User: A phenylalanine on one helix of pseudoazurin, a bacterial copper protein, sits at the centre of the site this nanobody covers.

The target is MVFSPMVVHINPGDSVHFVATDKGHGIAQIDGMLPKGATPIAGADNVDHTIKFTKQGVYGYQCIAHYGMGMVGLIVVGKPVNEAEAKQAMNSAPFFAKNRLEKAFAQLNK

The starting nanobody is QVQLQESGGGLVQAGGSLRLSCAASGTISSFSARGWYRQAPGKERELVAGINSGGITHYADSVKSRFTISRDNAKNTVYLQMNSLKPEDTAVYYCAAVLEDDPDTLYWGQGTQVTVSS

Structure prediction before any mutation:
Amino acid sequence: MVFSPMVVHINPGDSVHFVATDKGHGIAQIDGMLPKGATPIAGADNVDHTIKFTKQGVYGYQCIAHYGMGMVGLIVVGKPVNEAEAKQAMNSAPFFAKNRLEKAFAQLNK
Amino acid sequence: QVQLQESGGGLVQAGGSLRLSCAASGTISSFSARGWYRQAPGKERELVAGINSGGITHYADSVKSRFTISRDNAKNTVYLQMNSLKPEDTAVYYCAAVLEDDPDTLYWGQGTQVTVSS
């Protein structure tokens, strides 16, 4: 029960294709982990999604059913302009989700 | 690869105690976090307790003060001491772990049954 890869870097205007590998999984925006003016990530259960990203920054997203088990991911579009705000938002995340997000944000600073 | 193996489950009367163990084996540099989840029939798997690399613990509200997570890093083992057990604690208990050098992978054990009779 993981997103693979957990951290994805793309350019503004690129798309990410989310493949539904198991039934009962939807995707949703993690509150506060998106650039201002960006459209929140959303995707229904049991279907593949392709989402285009135009606003620069870090987008944190979750599996709706498995957020409490740490099923999270980051999409970095261009420069991570909202990194500080996104880091603040992860303080409310469930234990394993927060742990994995901390490691993901550490990768961005290298 | 990392393998997690739970032990210590079983049948116990309400008010009793059990201690679960989770031994890790394989290629292990260090753990970023370890924890215990449980899943009762017809319910979603839920976090029971967690411990991170710095020793900071977290507990679900339903088990707080009754359950204690601890670790023995020399043995790559994490424990769940369960006191004052209630019938609603009946579930399969799963160990979970994340490695420092592989944060993309969440490892799971096979599960151990805990049954609390009234």

How do they fit together?

Advisor: All the structures and binding effects here are computed from modelled interfaces, and none is measured. Numbering is sequential along each chain, not by an antibody scheme.

That residue is the target's Phe96, surrounded by the binder's Ala33, Tyr37, Leu47, Ala96, Val98 and Leu106. Framework residues cover the target's Met69, CDR1 reaches its Asn99, and CDR3 meets its Met6, Arg100 and Lys103.

User: What do the binder substitutions Gly50Gln + Glu100Tyr do?

Advisor: They are predicted to diminish binding, and the variant has no reliable pose. Tyrosine cannot keep CDR3 Glu100's salt bridge to the target's Lys103, and glutamine adds bulk where CDR2 Gly50 grazes the target's Phe95. Either could be responsible.

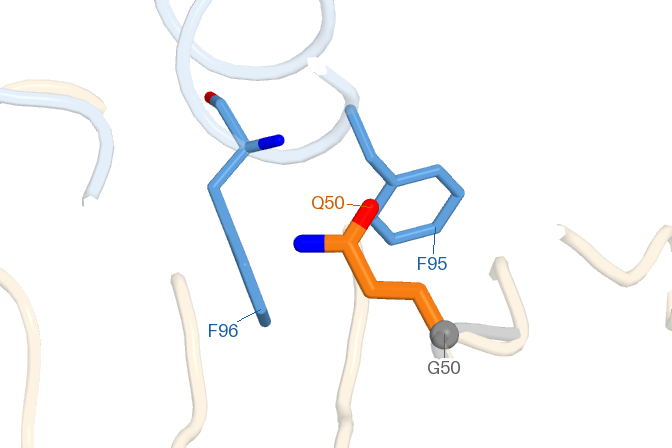
Gly50Gln near the target's Phe95 and Phe96, with old side chains gray, new ones orange and target residues blue. Dashes in these pictures mark polar contacts in a single prediction; a bond that most other predictions lack is treated as absent in the text.

User: What about Pro103Lys + Leu106Tyr in CDR3?

Advisor: This is a poorer predicted binder, with no dependable placement. Pro103 lies against the target's Lys103, which might repel another lysine. Tyrosine may also be too large for Leu106's place against the target's Phe96.

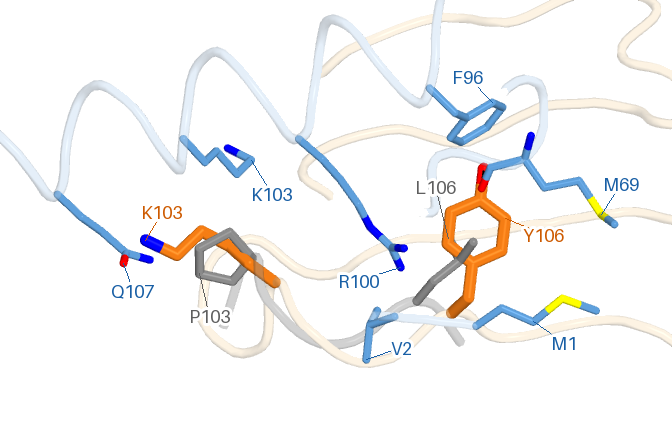
Pro103Lys and Leu106Tyr with the target's Met69, Phe96, Arg100 and Lys103.

User: And Arg34Ile + Gly35Glu + Ile51Tyr?

Advisor: The trio is predicted to diminish binding. The original CDR1 and CDR2 residues only brush the target's Phe95 or Phe96, and the variant's pose is uncertain. Glutamate at 35 may put charge and bulk too near an aromatic surface.

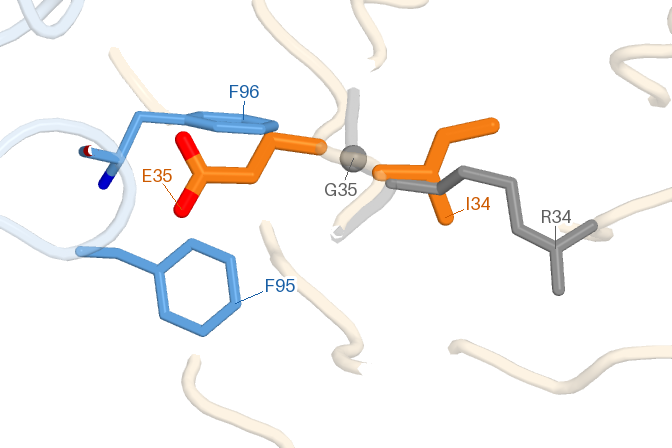
Arg34Ile and Gly35Glu beside the target's Phe95 and Phe96.

User: How does Ala33Leu + Ile56Pro fare?

Advisor: It is a poorer predicted binder and finds no convincing pose. CDR1 Ala33 nestles against the target's Phe95, Phe96 and Asn99, where leucine may not fit. Ile56 hardly meets that Phe95, but proline could distort CDR2.

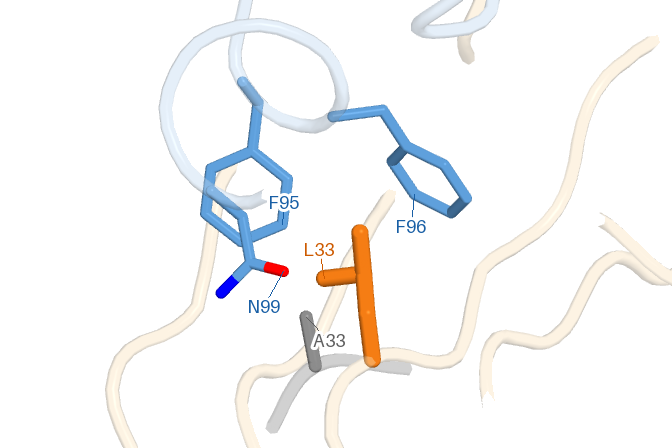
Ala33Leu with the target's Phe95, Phe96 and Asn99.

User: What happens with Gly35Tyr + Pro103Leu + Asp104Ser?

Advisor: These are predicted to diminish binding, leaving the pose unresolved. Tyrosine could crowd the target's Phe96, which Gly35 just skims. Pro103 and Asp104 both make backbone hydrogen bonds to the target's Arg100, so reshaping this stretch may also cost something.

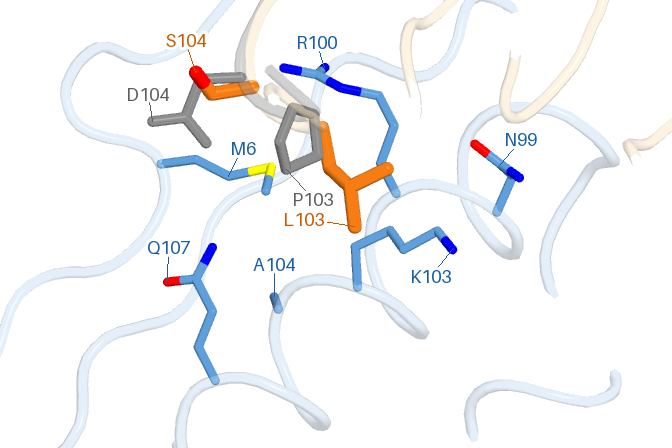
Pro103Leu and Asp104Ser near the target's Met6, Arg100 and Lys103.

User: Gly50Ala + Asp104Gly?

Advisor: The result is a poorer predicted binder without a trustworthy pose. Glycine removes the side chain with which Asp104 rests on the target's Met6 and may loosen CDR3. The added methyl at 50, near the target's Phe95, cannot be judged separately.

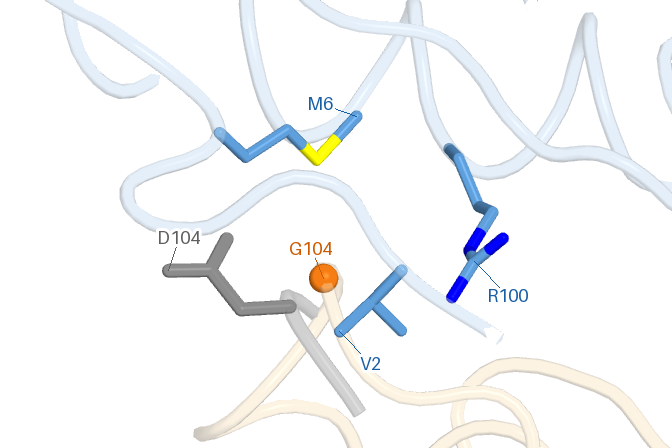
Asp104Gly with the target's Val2, Met6 and Arg100.

User: What does His58Lys + Asp104Glu do?

Advisor: The pair is predicted to boost binding and becomes the incumbent, the design to beat. In CDR2, Lys58 lies against the target's Phe95 as histidine did. Glu104 keeps aspartate's contacts with the target's Met6 and Arg100 and adds a hydrogen bond to the Met6 backbone. Its extra reach is a plausible explanation, though Lys58 may contribute.

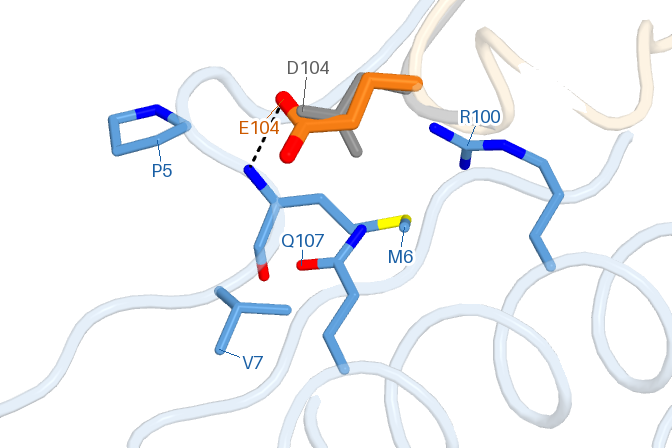
Asp104Glu with the target's Pro5, Met6 and Arg100.

User: On that design, what about Ser32Lys + Arg34Asn + Ile56Asp?

Advisor: It is a far poorer predicted binder, with no credible pose. CDR1 Ser32 hydrogen bonds to the target's Asn99 through both backbone and side chain, an arrangement that long, charged lysine may disrupt. Positions 34 and 56 have only glancing contacts but could affect loop shape.

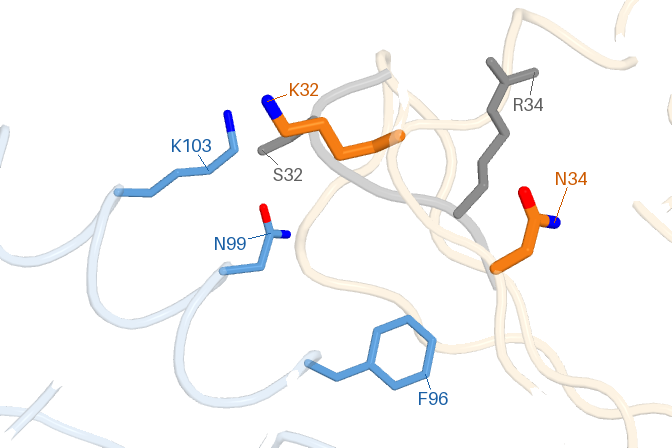
Ser32Lys and Arg34Asn near the target's Phe96, Asn99 and Lys103.

User: And Ser32Asn + Ala33Val?

Advisor: These are predicted to diminish binding sharply, and the pose becomes unreliable. Asparagine can in principle still hydrogen bond to the target's Asn99, whereas valine adds branching in Ala33's snug space by the target's Phe96. This round cannot separate their effects.

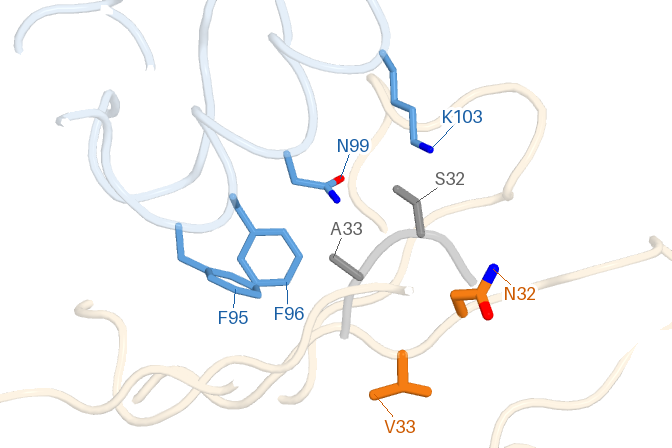
Ser32Asn and Ala33Val with the target's Phe95, Phe96 and Asn99.

User: How about Arg34Val + Pro103Ile?

Advisor: Predicted binding is about unchanged, so the incumbent stays. Val34 skims the target's phenylalanines as arginine did. Ile103 keeps proline's contacts and also reaches the target's Met6, Ala104 and Gln107, but the binder's Glu104 loses its backbone hydrogen bond to the target's Arg100. Gain and loss may cancel.

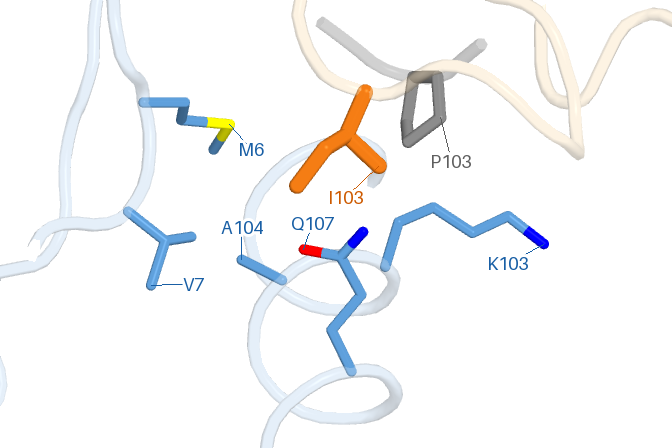
Pro103Ile with the target's Met6, Lys103, Ala104 and Gln107.

User: What comes of Thr105Glu + Leu106Ile in CDR3?

Advisor: A better predicted binder, which becomes the incumbent. Leu106 sat against the target's Phe96, while Ile106 lies against its Val2, Gly70 and Arg100. Thr105 had no consistent contact, and Glu105 lightly touches that Val2 and Arg100, whose charge it may complement. The broader footprint seems to outweigh the binder's Ala33 slipping off the target's Phe95.

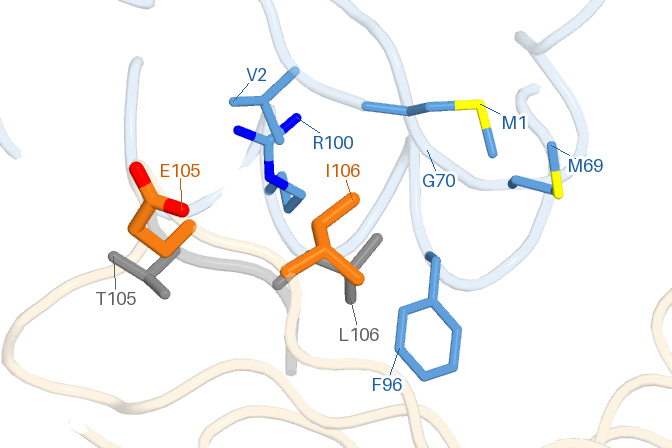
Thr105Glu and Leu106Ile with the target's Val2, Gly70, Phe96 and Arg100.

User: Ile51Leu + Lys58Ile + Glu105Asp?

Advisor: That is a much poorer predicted binder, lacking a dependable pose. Lys58 rests on the target's Phe95, and branched isoleucine may not reproduce that fit. Ile51 and Glu105 touch the target only lightly, so the contacts do not explain a drop this large.

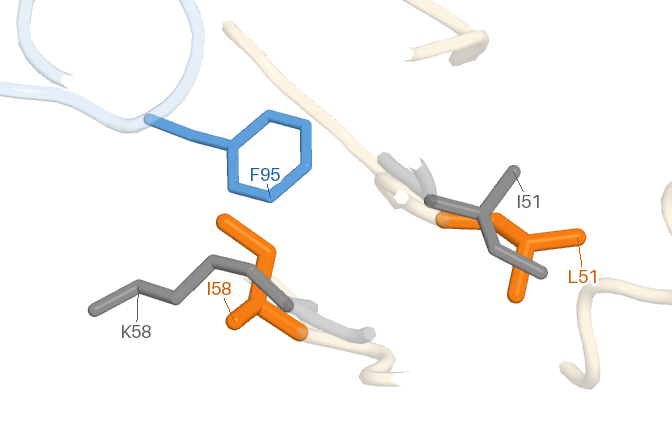
Ile51Leu and Lys58Ile near the target's Phe95.

User: What about Ala33Val + Pro103Ile?

Advisor: Together they are predicted to diminish binding greatly, with no settled pose. Pro103 contacts the target's Met6, Arg100 and Lys103, and isoleucine was tolerated there earlier. Suspicion therefore falls on valine crowding the target's Phe96 and Asn99, consistent with the other variants that enlarge Ala33.

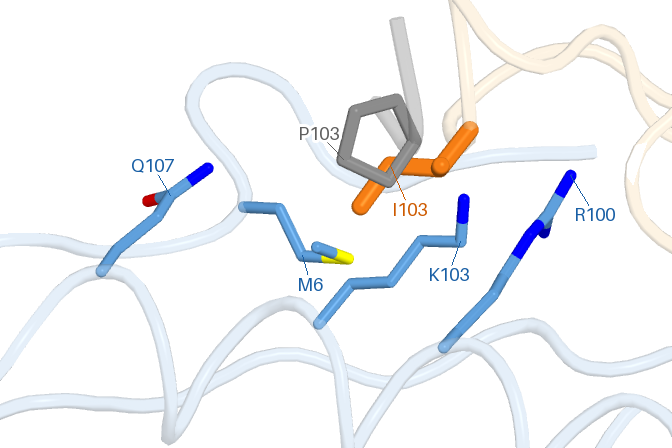
Pro103Ile with the target's Met6, Arg100, Lys103 and Gln107.

User: And Gly50Arg + Ile51Val?

Advisor: This gives a far poorer predicted binder that cannot be placed reliably. Both original residues just graze the target's Phe95. Glutamine, alanine and arginine at 50 all appear in losing variants, which suggests little room there, although none is tested alone.

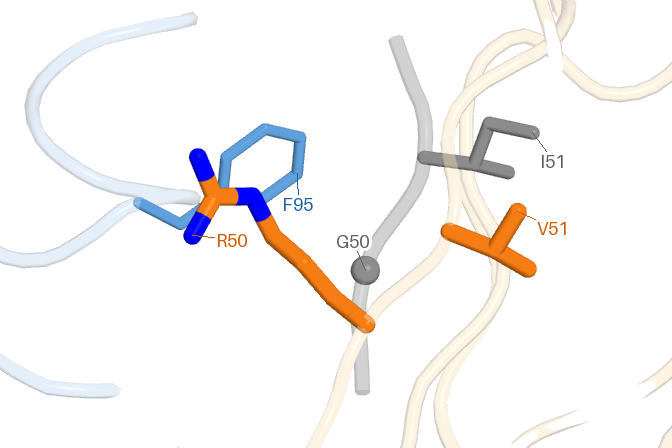
Gly50Arg and Ile51Val beside the target's Phe95.

User: What does Ser32Asn + Glu100Asp + Pro103Ile do?

Advisor: It is predicted to boost binding and takes over as the incumbent. Asn32 replaces serine's hydrogen bonds with one to the backbone of the target's Asn99 and leans against that residue. The binder's unchanged Asn52 now also hydrogen bonds to that Asn99 and meets the target's Phe95.

Asp100 preserves the salt bridge to the target's Lys103. Ile103 extends proline's contacts to the target's Ala104, while the binder's Glu104 gives up its backbone bond to the target's Arg100. No single substitution can take the credit, but Asn32's presence here further implicates Val33 in their earlier pairing.

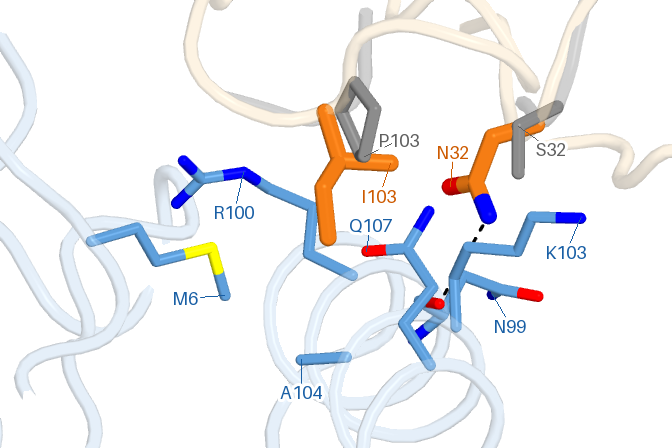
Ser32Asn and Pro103Ile with the target's Met6, Asn99, Lys103 and Ala104.

User: How does Asn32Thr + Asn52Thr + Glu104Ser fare?

Advisor: It is predicted to diminish binding severely, and no reliable pose emerges. Both asparagines hydrogen bond to the target's Asn99, while Glu104 lies along its Pro5 and Met6 and bonds to the Met6 backbone. The shorter replacements may fall short of these partners.

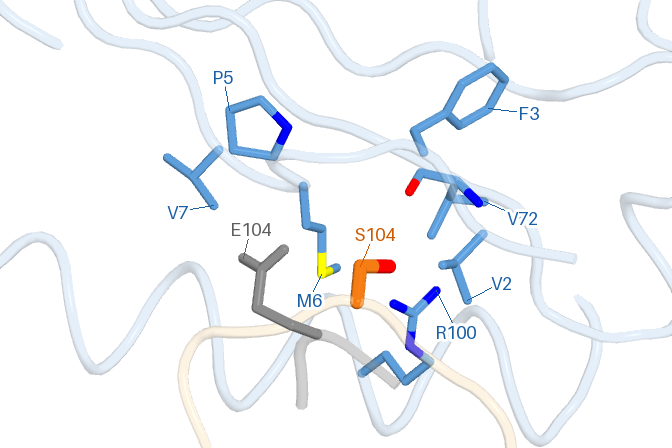
Glu104Ser with the target's Pro5, Met6 and Arg100.

User: What about Glu104Asp + Ile106Leu?

Advisor: The variant is a poorer predicted binder. Asp104 keeps the hydrogen bond to the target's Met6 backbone but no longer lies against Pro5 and Met6, so glutamate's value may include its longer stem. Leu106 returns to the target's Phe96, leaving the Val2, Gly70 and Arg100 patch that isoleucine covers.

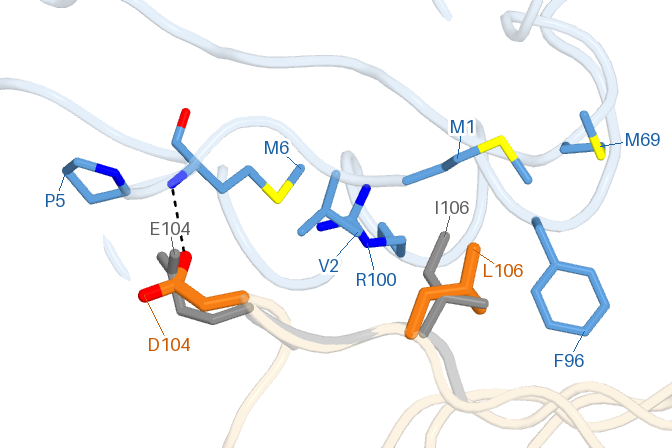
Glu104Asp and Ile106Leu with the target's Val2, Pro5, Met6, Phe96 and Arg100.

User: And Glu105Thr + Ile106Leu?

Advisor: This pair is predicted to diminish binding. Thr105 loses glutamate's faint contact with the target's Val2 and Arg100. Leu106 reaches both this time but misses the target's Gly70. Leucine misses that glycine in the previous round too, hinting that isoleucine's shape fits better, though neither round isolates it.

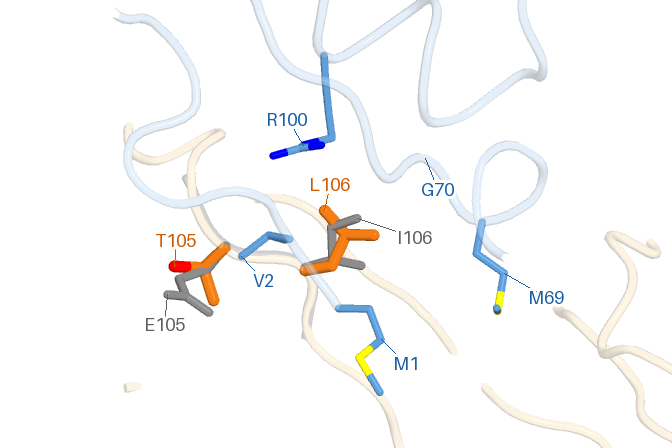
Glu105Thr and Ile106Leu with the target's Val2, Gly70 and Arg100.

User: Which design is best overall?

Advisor: The incumbent, carrying Ser32Asn + His58Lys + Glu100Asp + Pro103Ile + Asp104Glu + Thr105Glu + Leu106Ile. It is a far better predicted binder than the start, and its interface is modelled with confidence.

Its sequence is QVQLQESGGGLVQAGGSLRLSCAASGTISSFNARGWYRQAPGKERELVAGINSGGITKYADSVKSRFTISRDNAKNTVYLQMNSLKPEDTAVYYCAAVLDDDIEEIYWGQGTQVTVSS

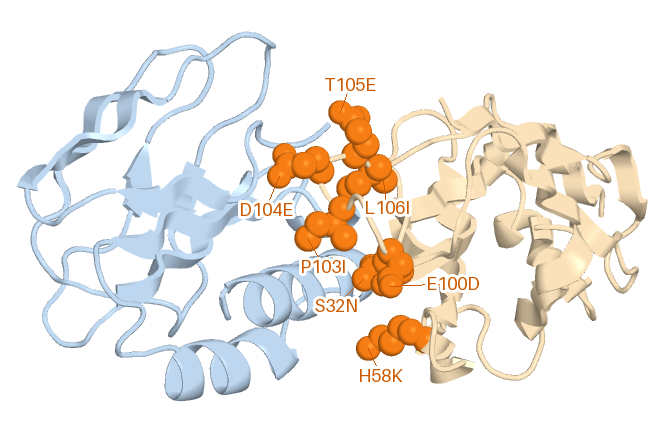
The whole final complex, with the target pale blue, the binder pale orange and side chains that differ from the start as orange spheres.

User: What does this target want from a binder?

Advisor: The predictions favor a close hydrophobic fit around the target's Phe96, supplied by the binder's Ala33, Tyr37, Leu47, Ala96 and Val98. The binder's Tyr37, Arg45 and Trp108 cover the target's Met69, and Tyr37 hydrogen bonds to its Gly68 backbone. Apart from Ala33, these positions are never varied.

At the rim, they favor asparagines at binder positions 32 and 52 for the target's Asn99, lysine at 58 against its Phe95, and an acid at 100 for its Lys103. In CDR3, isoleucine at 103 and glutamate at 104 flank the target's Met6, while glutamate at 105 and isoleucine at 106 face its Val2 and Arg100.

They disfavor enlarging the binder's Ala33, Gly35 or Gly50, shortening 104, removing the acid at 100 or putting a positive charge at 103. Because the substitutions always come in groups, each of these preferences remains an inference.